The target, a DUF86 domain-containing protein from a Thermoprotei archaeon: MLKIFKDIQDALDELKAITRFSESDFLSNRTLRFSARFSVIQIVEAASDLGIAILEKDFSETAESYREVFTKLALKGVIKSETAEELEKMSSLRNMIIHRYWGVDDRKIYQRGRRICV

The starting binder: MSRKELRKLRKKGKKLEKKMKKNGGSVIFEFFYDLFEYFMKNGDPEIAIFIFAILLIIVEEEEEEEEER

Computed backbone of the complex, before any changes:
Amino acid sequence: MLKIFKDIQDALDELKAITRFSESDFLSNRTLRFSARFSVIQIVEAASDLGIAILEKDFSETAESYREVFTKLALKGVIKSETAEELEKMSSLRNMIIHRYWGVDDRKIYQRGRRICV
Amino acid sequence: MSRKELRKLRKKGKKLEKKMKKNGGSVIFEFFYDLFEYFMKNGDPEIAIFIFAILLIIVEEEEEEEEER
């Protein structure tokens, strides 16, 4: 439990530092783009791991994907449906980063990063 | 943790939530706020206190920006 919270805190701190740059500066800086990609992945995975722990401990359930974790949390009343929808969108963004389906859109990562931190 | 301390903590969490919604909200803030309420309701105050510290970190930067403007 504590490790998951620390991982999320580290990723949030990194995203905060990145979003202090303008979108233009971010898009022109490879190091910032890679750091933002990693931070999004870390946040989605840590939030999903926390959600899985809650589902298993309090509801004796499992989930087969990160998206399903957030859907089930909302169905159980742990999080609001609106919150789950945004996290599902972040799960899709994480999948794009990992699998490189249609190329990574770093503008979306920057914009989502501001939504995560602010 | 006493009933008085739990009630005070829950009120503080509600103030933070209202402040963040006024400023456009944050996905991860809303996630942790929902978890905070869940653990407060289900009697796990050590976890709820830890989550509250995370909520404060998210909000503190917002307060500093408002004061500087």

The site is a largely helical surface whose hydrophobic residues include the target's Phe5, Ile8, Leu12, Leu50, Ile54 and Leu87, with charged ones such as Lys16, Asp58 and Lys80 around them. The binder covers it with its second and third helices, while the loop before the second helix meets the target's C-terminal end. Every structure and outcome described here is a computed prediction, not a measurement. Each mutant is compared with the parent sequence, meaning the best design up to that point.

The first mutant combines N23L and E65D, and the modelled interface improves. Position 23, in the first helix, has no lasting contact with the target as either residue. In the third helix, Glu65 had none either, but the shorter Asp65 forms salt bridges with the target's Lys16 and Arg20. These may contribute, although the two mutations cannot be judged separately. Both enter the parent sequence.

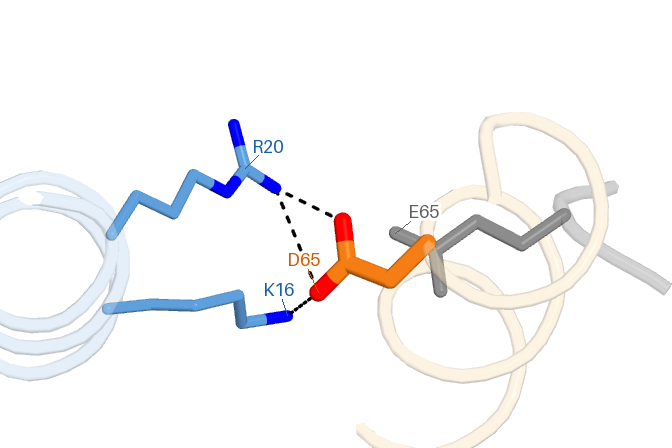
E65D beside target Lys16 and Arg20, with the old binder laid onto the new pose; in close-ups the old side chain is gray, the new one orange and the target's residues blue. The close-ups each come from a single predicted structure, whose polar contacts are dashed; the text goes by what most predictions agree on, which may be fewer bonds.

With V27T, near the start of the second helix, the modelled interaction gets weaker. Like valine, threonine lies against the target's Glu86, Leu87 and Ile116, and it adds a backbone hydrogen bond to Arg115. It also replaces a methyl group with a hydroxyl, which is probably costly among nonpolar neighbors. Val27 stays.

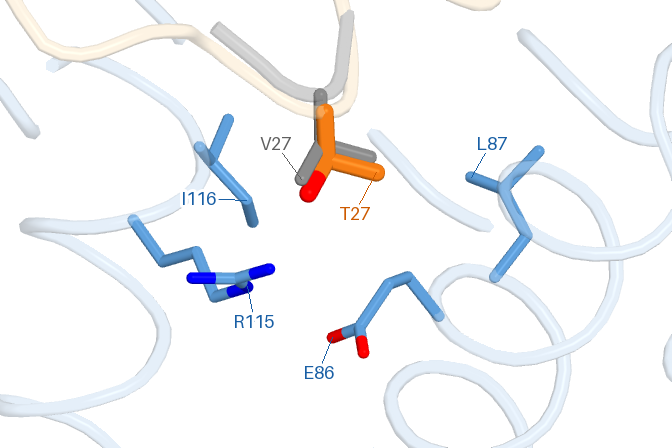
V27T with target Glu86, Leu87, Arg115 and Ile116.

N42K strengthens the modelled interaction. Asn42, in the second helix, made no consistent contact, whereas the longer, positive lysine reaches the target's Asp58 and forms a salt bridge. That pairing seems to outweigh the loss of another, between binder Asp44 and target Lys57. Lys42 is carried forward.

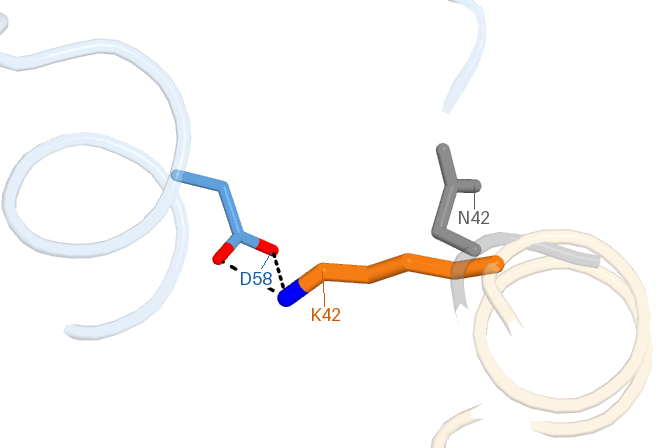
N42K with target Asp58.

E30M leaves the modelled interface about as good as before. In the second helix, Glu30 only grazed the target's Thr83, while methionine rests against both Thr83 and Glu82. Meanwhile, binder Asp34 loses its salt bridge to target Lys80, so gain and loss may cancel. The parent sequence keeps Glu30.

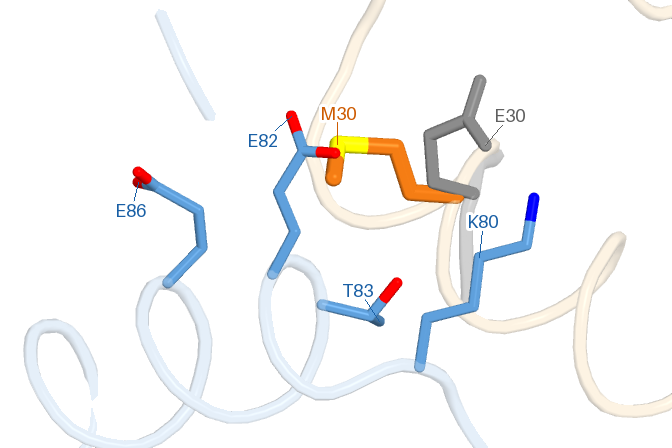
E30M with target Lys80, Glu82, Thr83 and Glu86.

E61Q, in the third helix, also makes little difference to the modelled interaction. Glu61 hydrogen-bonded to the target's Gln9 and formed a salt bridge with Lys16, but sat near the like-charged Asp13. Neutral glutamine merely brushes Asp13 and Lys16, apparently giving up attraction and repulsion together. It is not adopted.

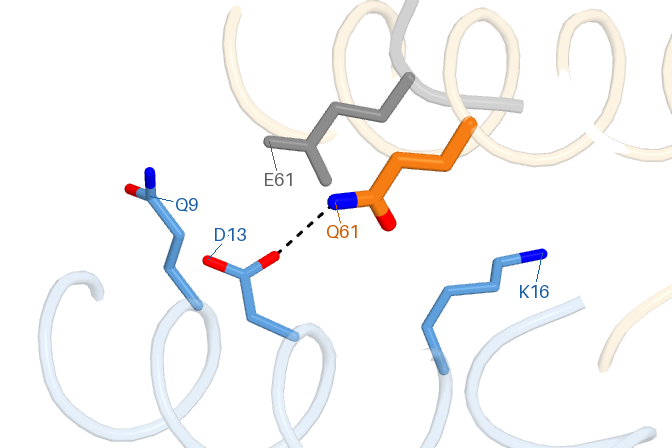
E61Q with target Gln9, Asp13 and Lys16.

After D65F, the modelled interface is essentially level with that of the parent sequence. The salt bridge from Asp65 to the target's Arg20 disappears, as does the one from binder Glu61 to target Lys16, and the new ring makes only glancing contact with target Arg114. Those charge pairs therefore look dispensable, though Asp65 remains.

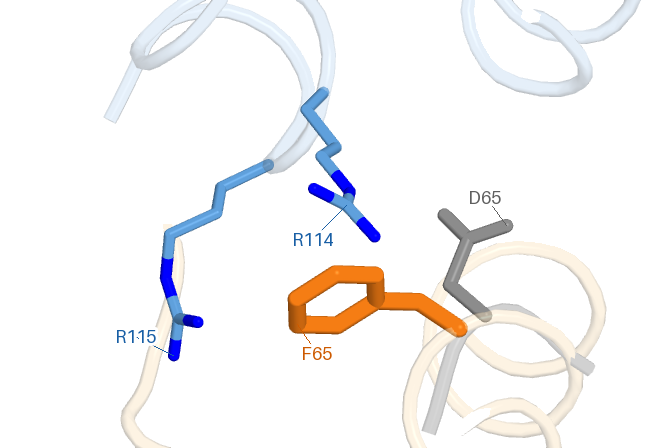
D65F with target Arg114 and Arg115, the old binder laid onto the new pose.

When L35F and Y38F are made together in the second helix, the modelled interface deteriorates sharply. Leu35 had touched the target's Ile54, while Tyr38 had leaned on Phe59 and Val78 and hydrogen-bonded to Asp58. The mutant cannot be placed reliably on the target, so there are no new contacts to inspect. Crowding at position 35 or loss of the tyrosine hydroxyl could be responsible, and both mutations are dropped.

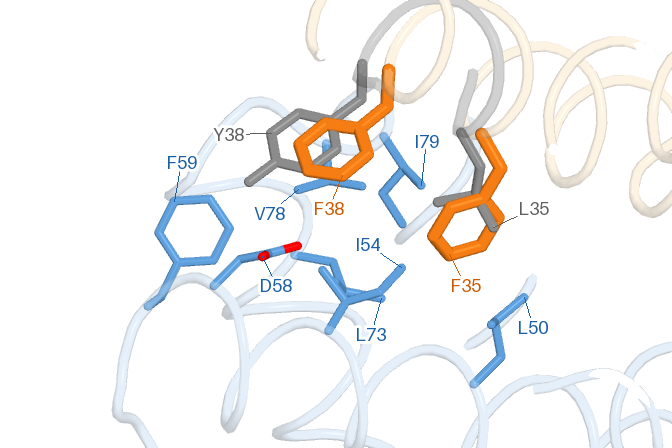
L35F and Y38F with target residues including Leu50, Ile54, Asp58, Phe59 and Val78.

D65Y brings no appreciable change in the modelled interaction. Tyrosine exchanges the salt bridge with the target's Arg20 for contact with Arg20 and Arg114, as aromatic rings often do with arginine, and binder Glu62 loses its bridge to target Lys16. Since an acid and two aromatics fare alike, position 65 appears tolerant. The parent sequence is unchanged.

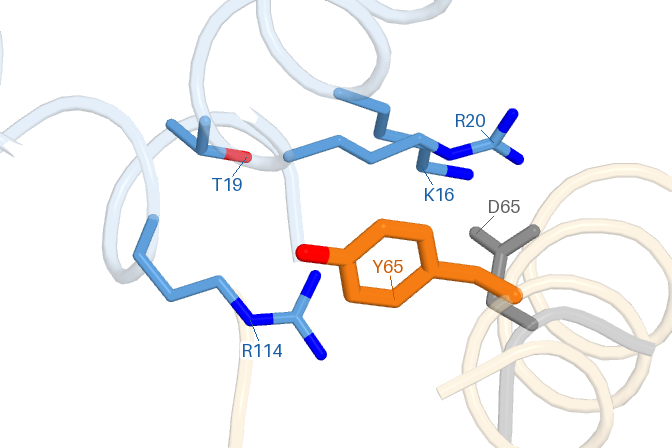
D65Y with target Lys16, Thr19, Arg20 and Arg114.

The modelled interface improves with I28A, early in the second helix. Isoleucine touched the target's Leu12, Ile43 and Ile116; alanine keeps Leu12 and makes a backbone hydrogen bond to Ile116. Elsewhere, binder Phe31, Phe32 and Ile47 gain contact with target Ile8, Leu12 and Phe5, respectively, although Val27 and Phe31 give up some other contacts. A smaller side chain may let the helix settle more comfortably. Ala28 joins the parent sequence.

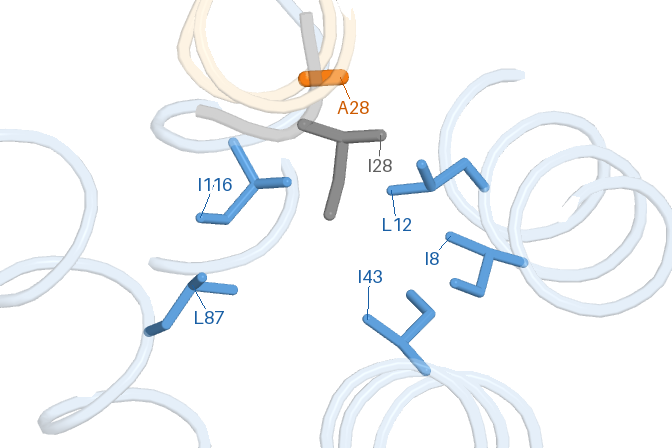
I28A with target Ile8, Leu12, Ile43, Leu87 and Ile116.

On this new background, V27T makes the modelled interaction much weaker. Threonine retains contact with the target's Glu86 and Ile116, including the backbone hydrogen bond to the latter, but loses Arg115, and binder Phe31 shifts from target Ile8 toward Ala47 and Leu50. The polar hydroxyl is again a likely cause, though the contacts do not explain the size of the drop. Valine is retained.

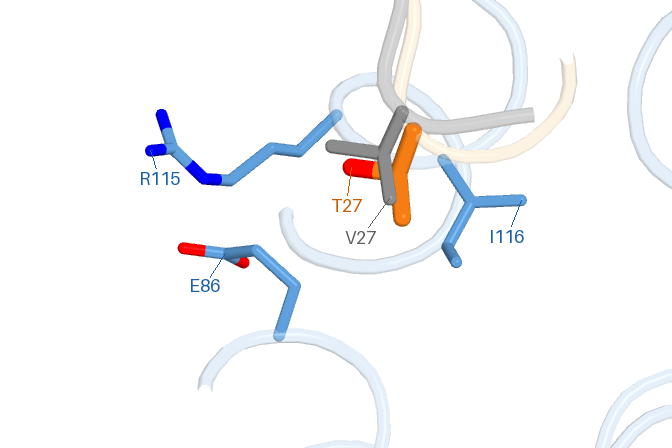
V27T with target Glu86, Arg115 and Ile116.

Pairing F32L with Y38E in the second helix causes a severe deterioration of the modelled interface. Phe32 had covered the target's Phe5, Ile8, Gln9 and Leu12, and Tyr38 had engaged Ile54, Phe59, Val78 and Asp58. No dependable binding arrangement emerges for the mutant. Glutamate would put a negative charge beside nonpolar target residues and the acidic Asp58, but this pair alone cannot show which mutation is at fault. It is discarded.

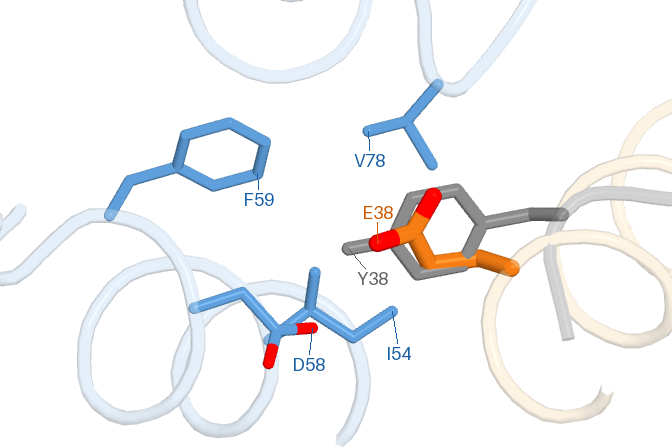
Y38E with target Ile54, Asp58, Phe59 and Val78.

F32T greatly weakens the modelled interaction. Threonine keeps no regular contact with the patch that Phe32 covered, and binder Phe31 and Ile47 come away from target Ile8 and Phe5. A short, polar, beta-branched residue probably serves both this hydrophobic surface and the binder's helix poorly. The mutation is not kept.

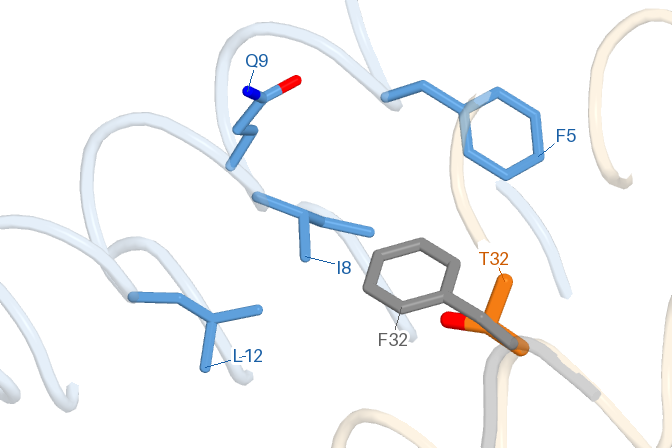
F32T with target Phe5, Ile8, Gln9 and Leu12.

With F32L alone, the modelled interaction gets stronger. Of the target residues that phenylalanine touched, leucine holds only Phe5, but binder Ser26 gains contact with target Cys117 and Val118, and binder Val27 regains target Leu87. Some other contacts go, including the salt bridge from binder Glu30 to target Lys80. Leucine may be long and hydrophobic enough to reach the patch while leaving its neighbors more room. The result also points to Y38E as the harmful half of the earlier pair. Leu32 enters the parent sequence.

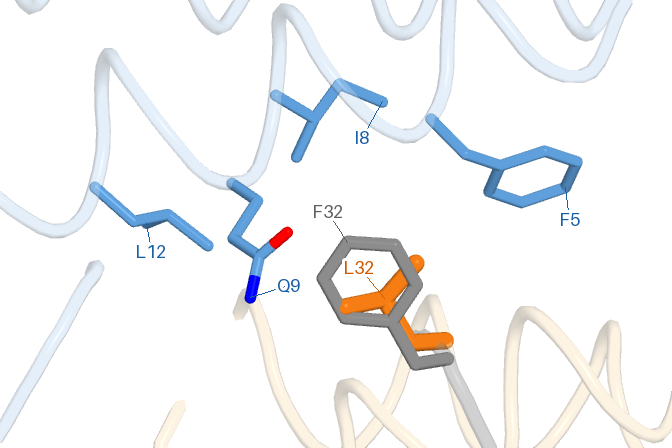
F32L with target Phe5, Ile8, Gln9 and Leu12.

G25N, in the loop before the second helix, has no clear effect on the modelled interface. Glycine only skimmed the target's Arg115 and Val118, whereas asparagine lies against Arg115 and makes backbone hydrogen bonds with both. Binder Val27 loses its packing with target Ile116, which may offset the gain. Gly25 stays.

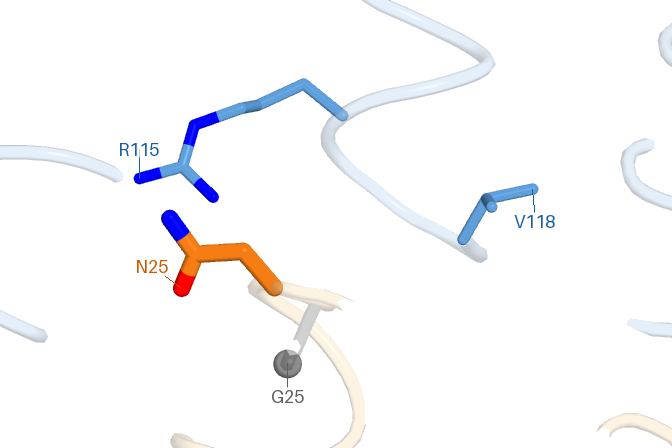
G25N with target Arg115 and Val118.

Tested with Leu32 in place, V27T again weakens the modelled interaction. Threonine keeps the target's Glu86, Leu87 and Ile116 and the backbone hydrogen bond to Arg115, but no longer packs closely with that arginine. The same direction on three backgrounds suggests that this position needs a nonpolar side chain, and valine remains.

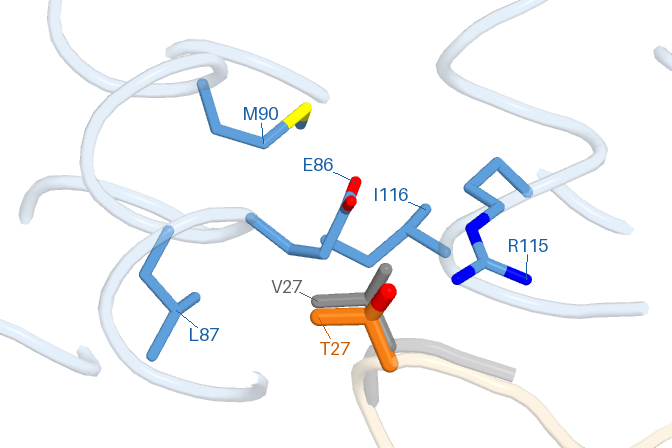
V27T with target Glu86, Leu87, Met90, Arg115 and Ile116.

The modelled interaction holds roughly steady with I54M, in the binder's third helix. Methionine preserves isoleucine's contacts with the target's Phe5 and Gln9 and extends to Ile8. Either hydrophobic residue seems adequate here, and the parent sequence keeps isoleucine.

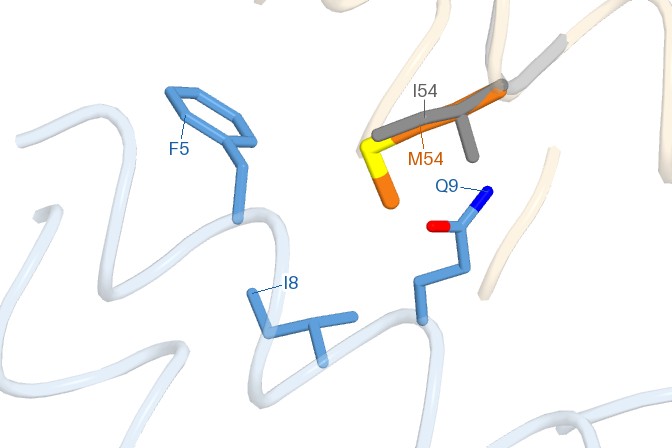
I54M with target Phe5, Ile8 and Gln9.

With E37M, in the second helix, the modelled interface deteriorates. Neither residue makes sustained contact with the target, and binder Glu30 even recovers its salt bridge to target Lys80. The contacts do not account for this result, and the mutation is set aside.

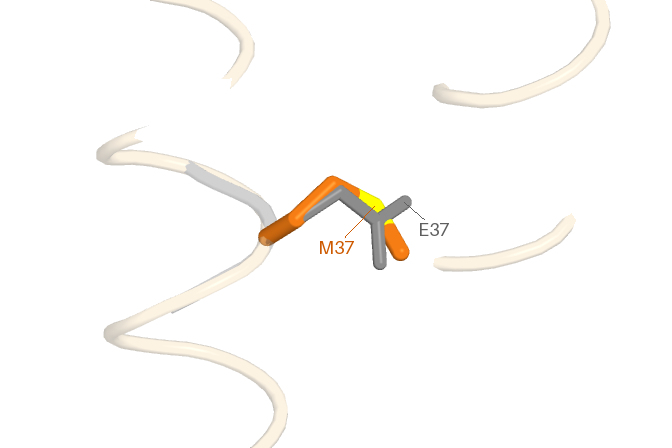
E37M, with no target residue close enough to be drawn.

S26L makes the modelled interaction far weaker. In the loop, Ser26 sat against the target's Cys117 and Val118. Leucine touches these and Ile116 too, but the backbone hydrogen bond between binder Ala28 and target Ile116 is lost. The bulkier side chain may disturb the close approach of the two backbones, so serine is retained.

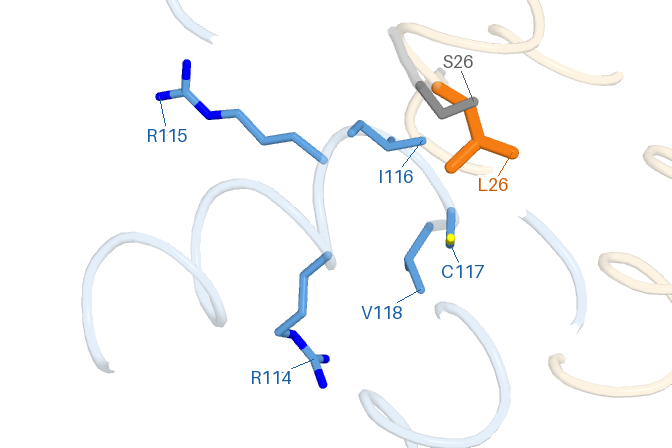
S26L with the target's Arg114 through Val118.

G24A, in the same loop, also produces a large deterioration of the modelled interface. Glycine lightly touched the target's Arg115, while alanine has no persistent contact, and binder Phe39 loses target Met1. These changes seem too small to explain the outcome; the loop may need a backbone shape that only glycine adopts easily. Gly24 is kept.

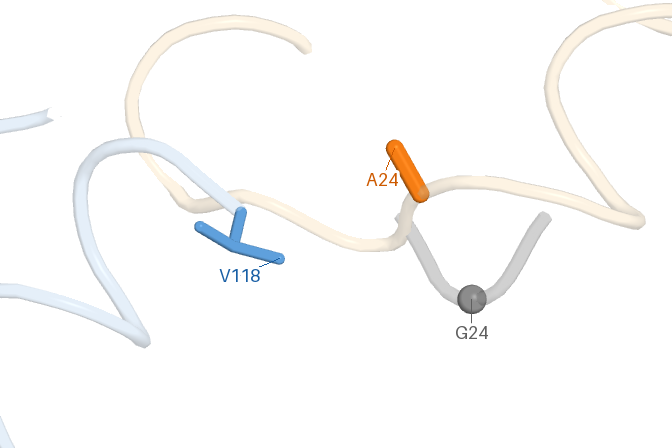
G24A with target Val118.

The best design carries N23L, I28A, F32L, N42K and E65D, and its confidently modelled interface is far better than that of the starting binder.

Its sequence: MSRKELRKLRKKGKKLEKKMKKLGGSVAFEFLYDLFEYFMKKGDPEIAIFIFAILLIIVEEEEEDEEER

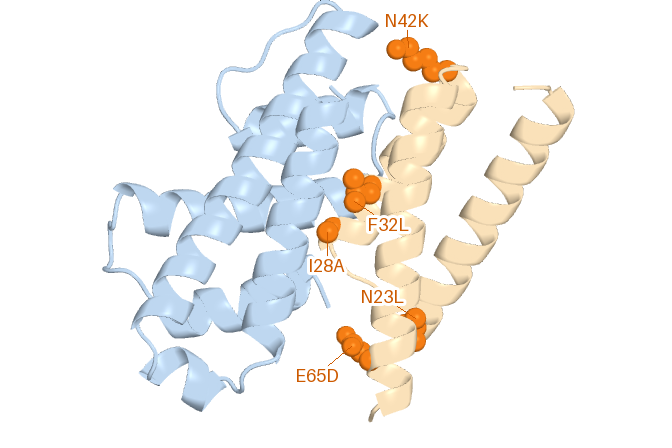
The whole final complex, with the target pale blue, the binder pale orange and the side chains that differ from the start as orange spheres.

For this target, the predictions favor a hydrophobic second helix with carefully sized side chains. On the binder, that means nonpolar valine at 27 against target Leu87 and Ile116, small alanine at 28 against Leu12, and leucine at 32 against Phe5. Binder Phe31, Leu35 and Phe39 extend this face over target Leu50, Ile54 and Ile79, while Ile47, Phe50, Ile51 and Ile54 of the binder's third helix gather around target Phe5. Of these supporting positions, only 54 is varied alone, and it accepts methionine.

Among polar contacts, the predictions favor lysine at binder position 42 facing target Asp58. Binder Tyr38, which hydrogen-bonds to the same aspartate, is best preserved, although it is only changed in double mutants. Binder Asp34 engages target Lys80 and Thr83 but is never mutated. Positions 25, 30, 61 and 65 tolerate the replacements tried.

The predictions argue against threonine at 27 or 32, leucine at 26, alanine at 24, methionine at 37, and the L35F and Y38F pair, and probably against an acid at 38. Around this site, side chains that fit appear to matter more than side chains that simply touch more of the target.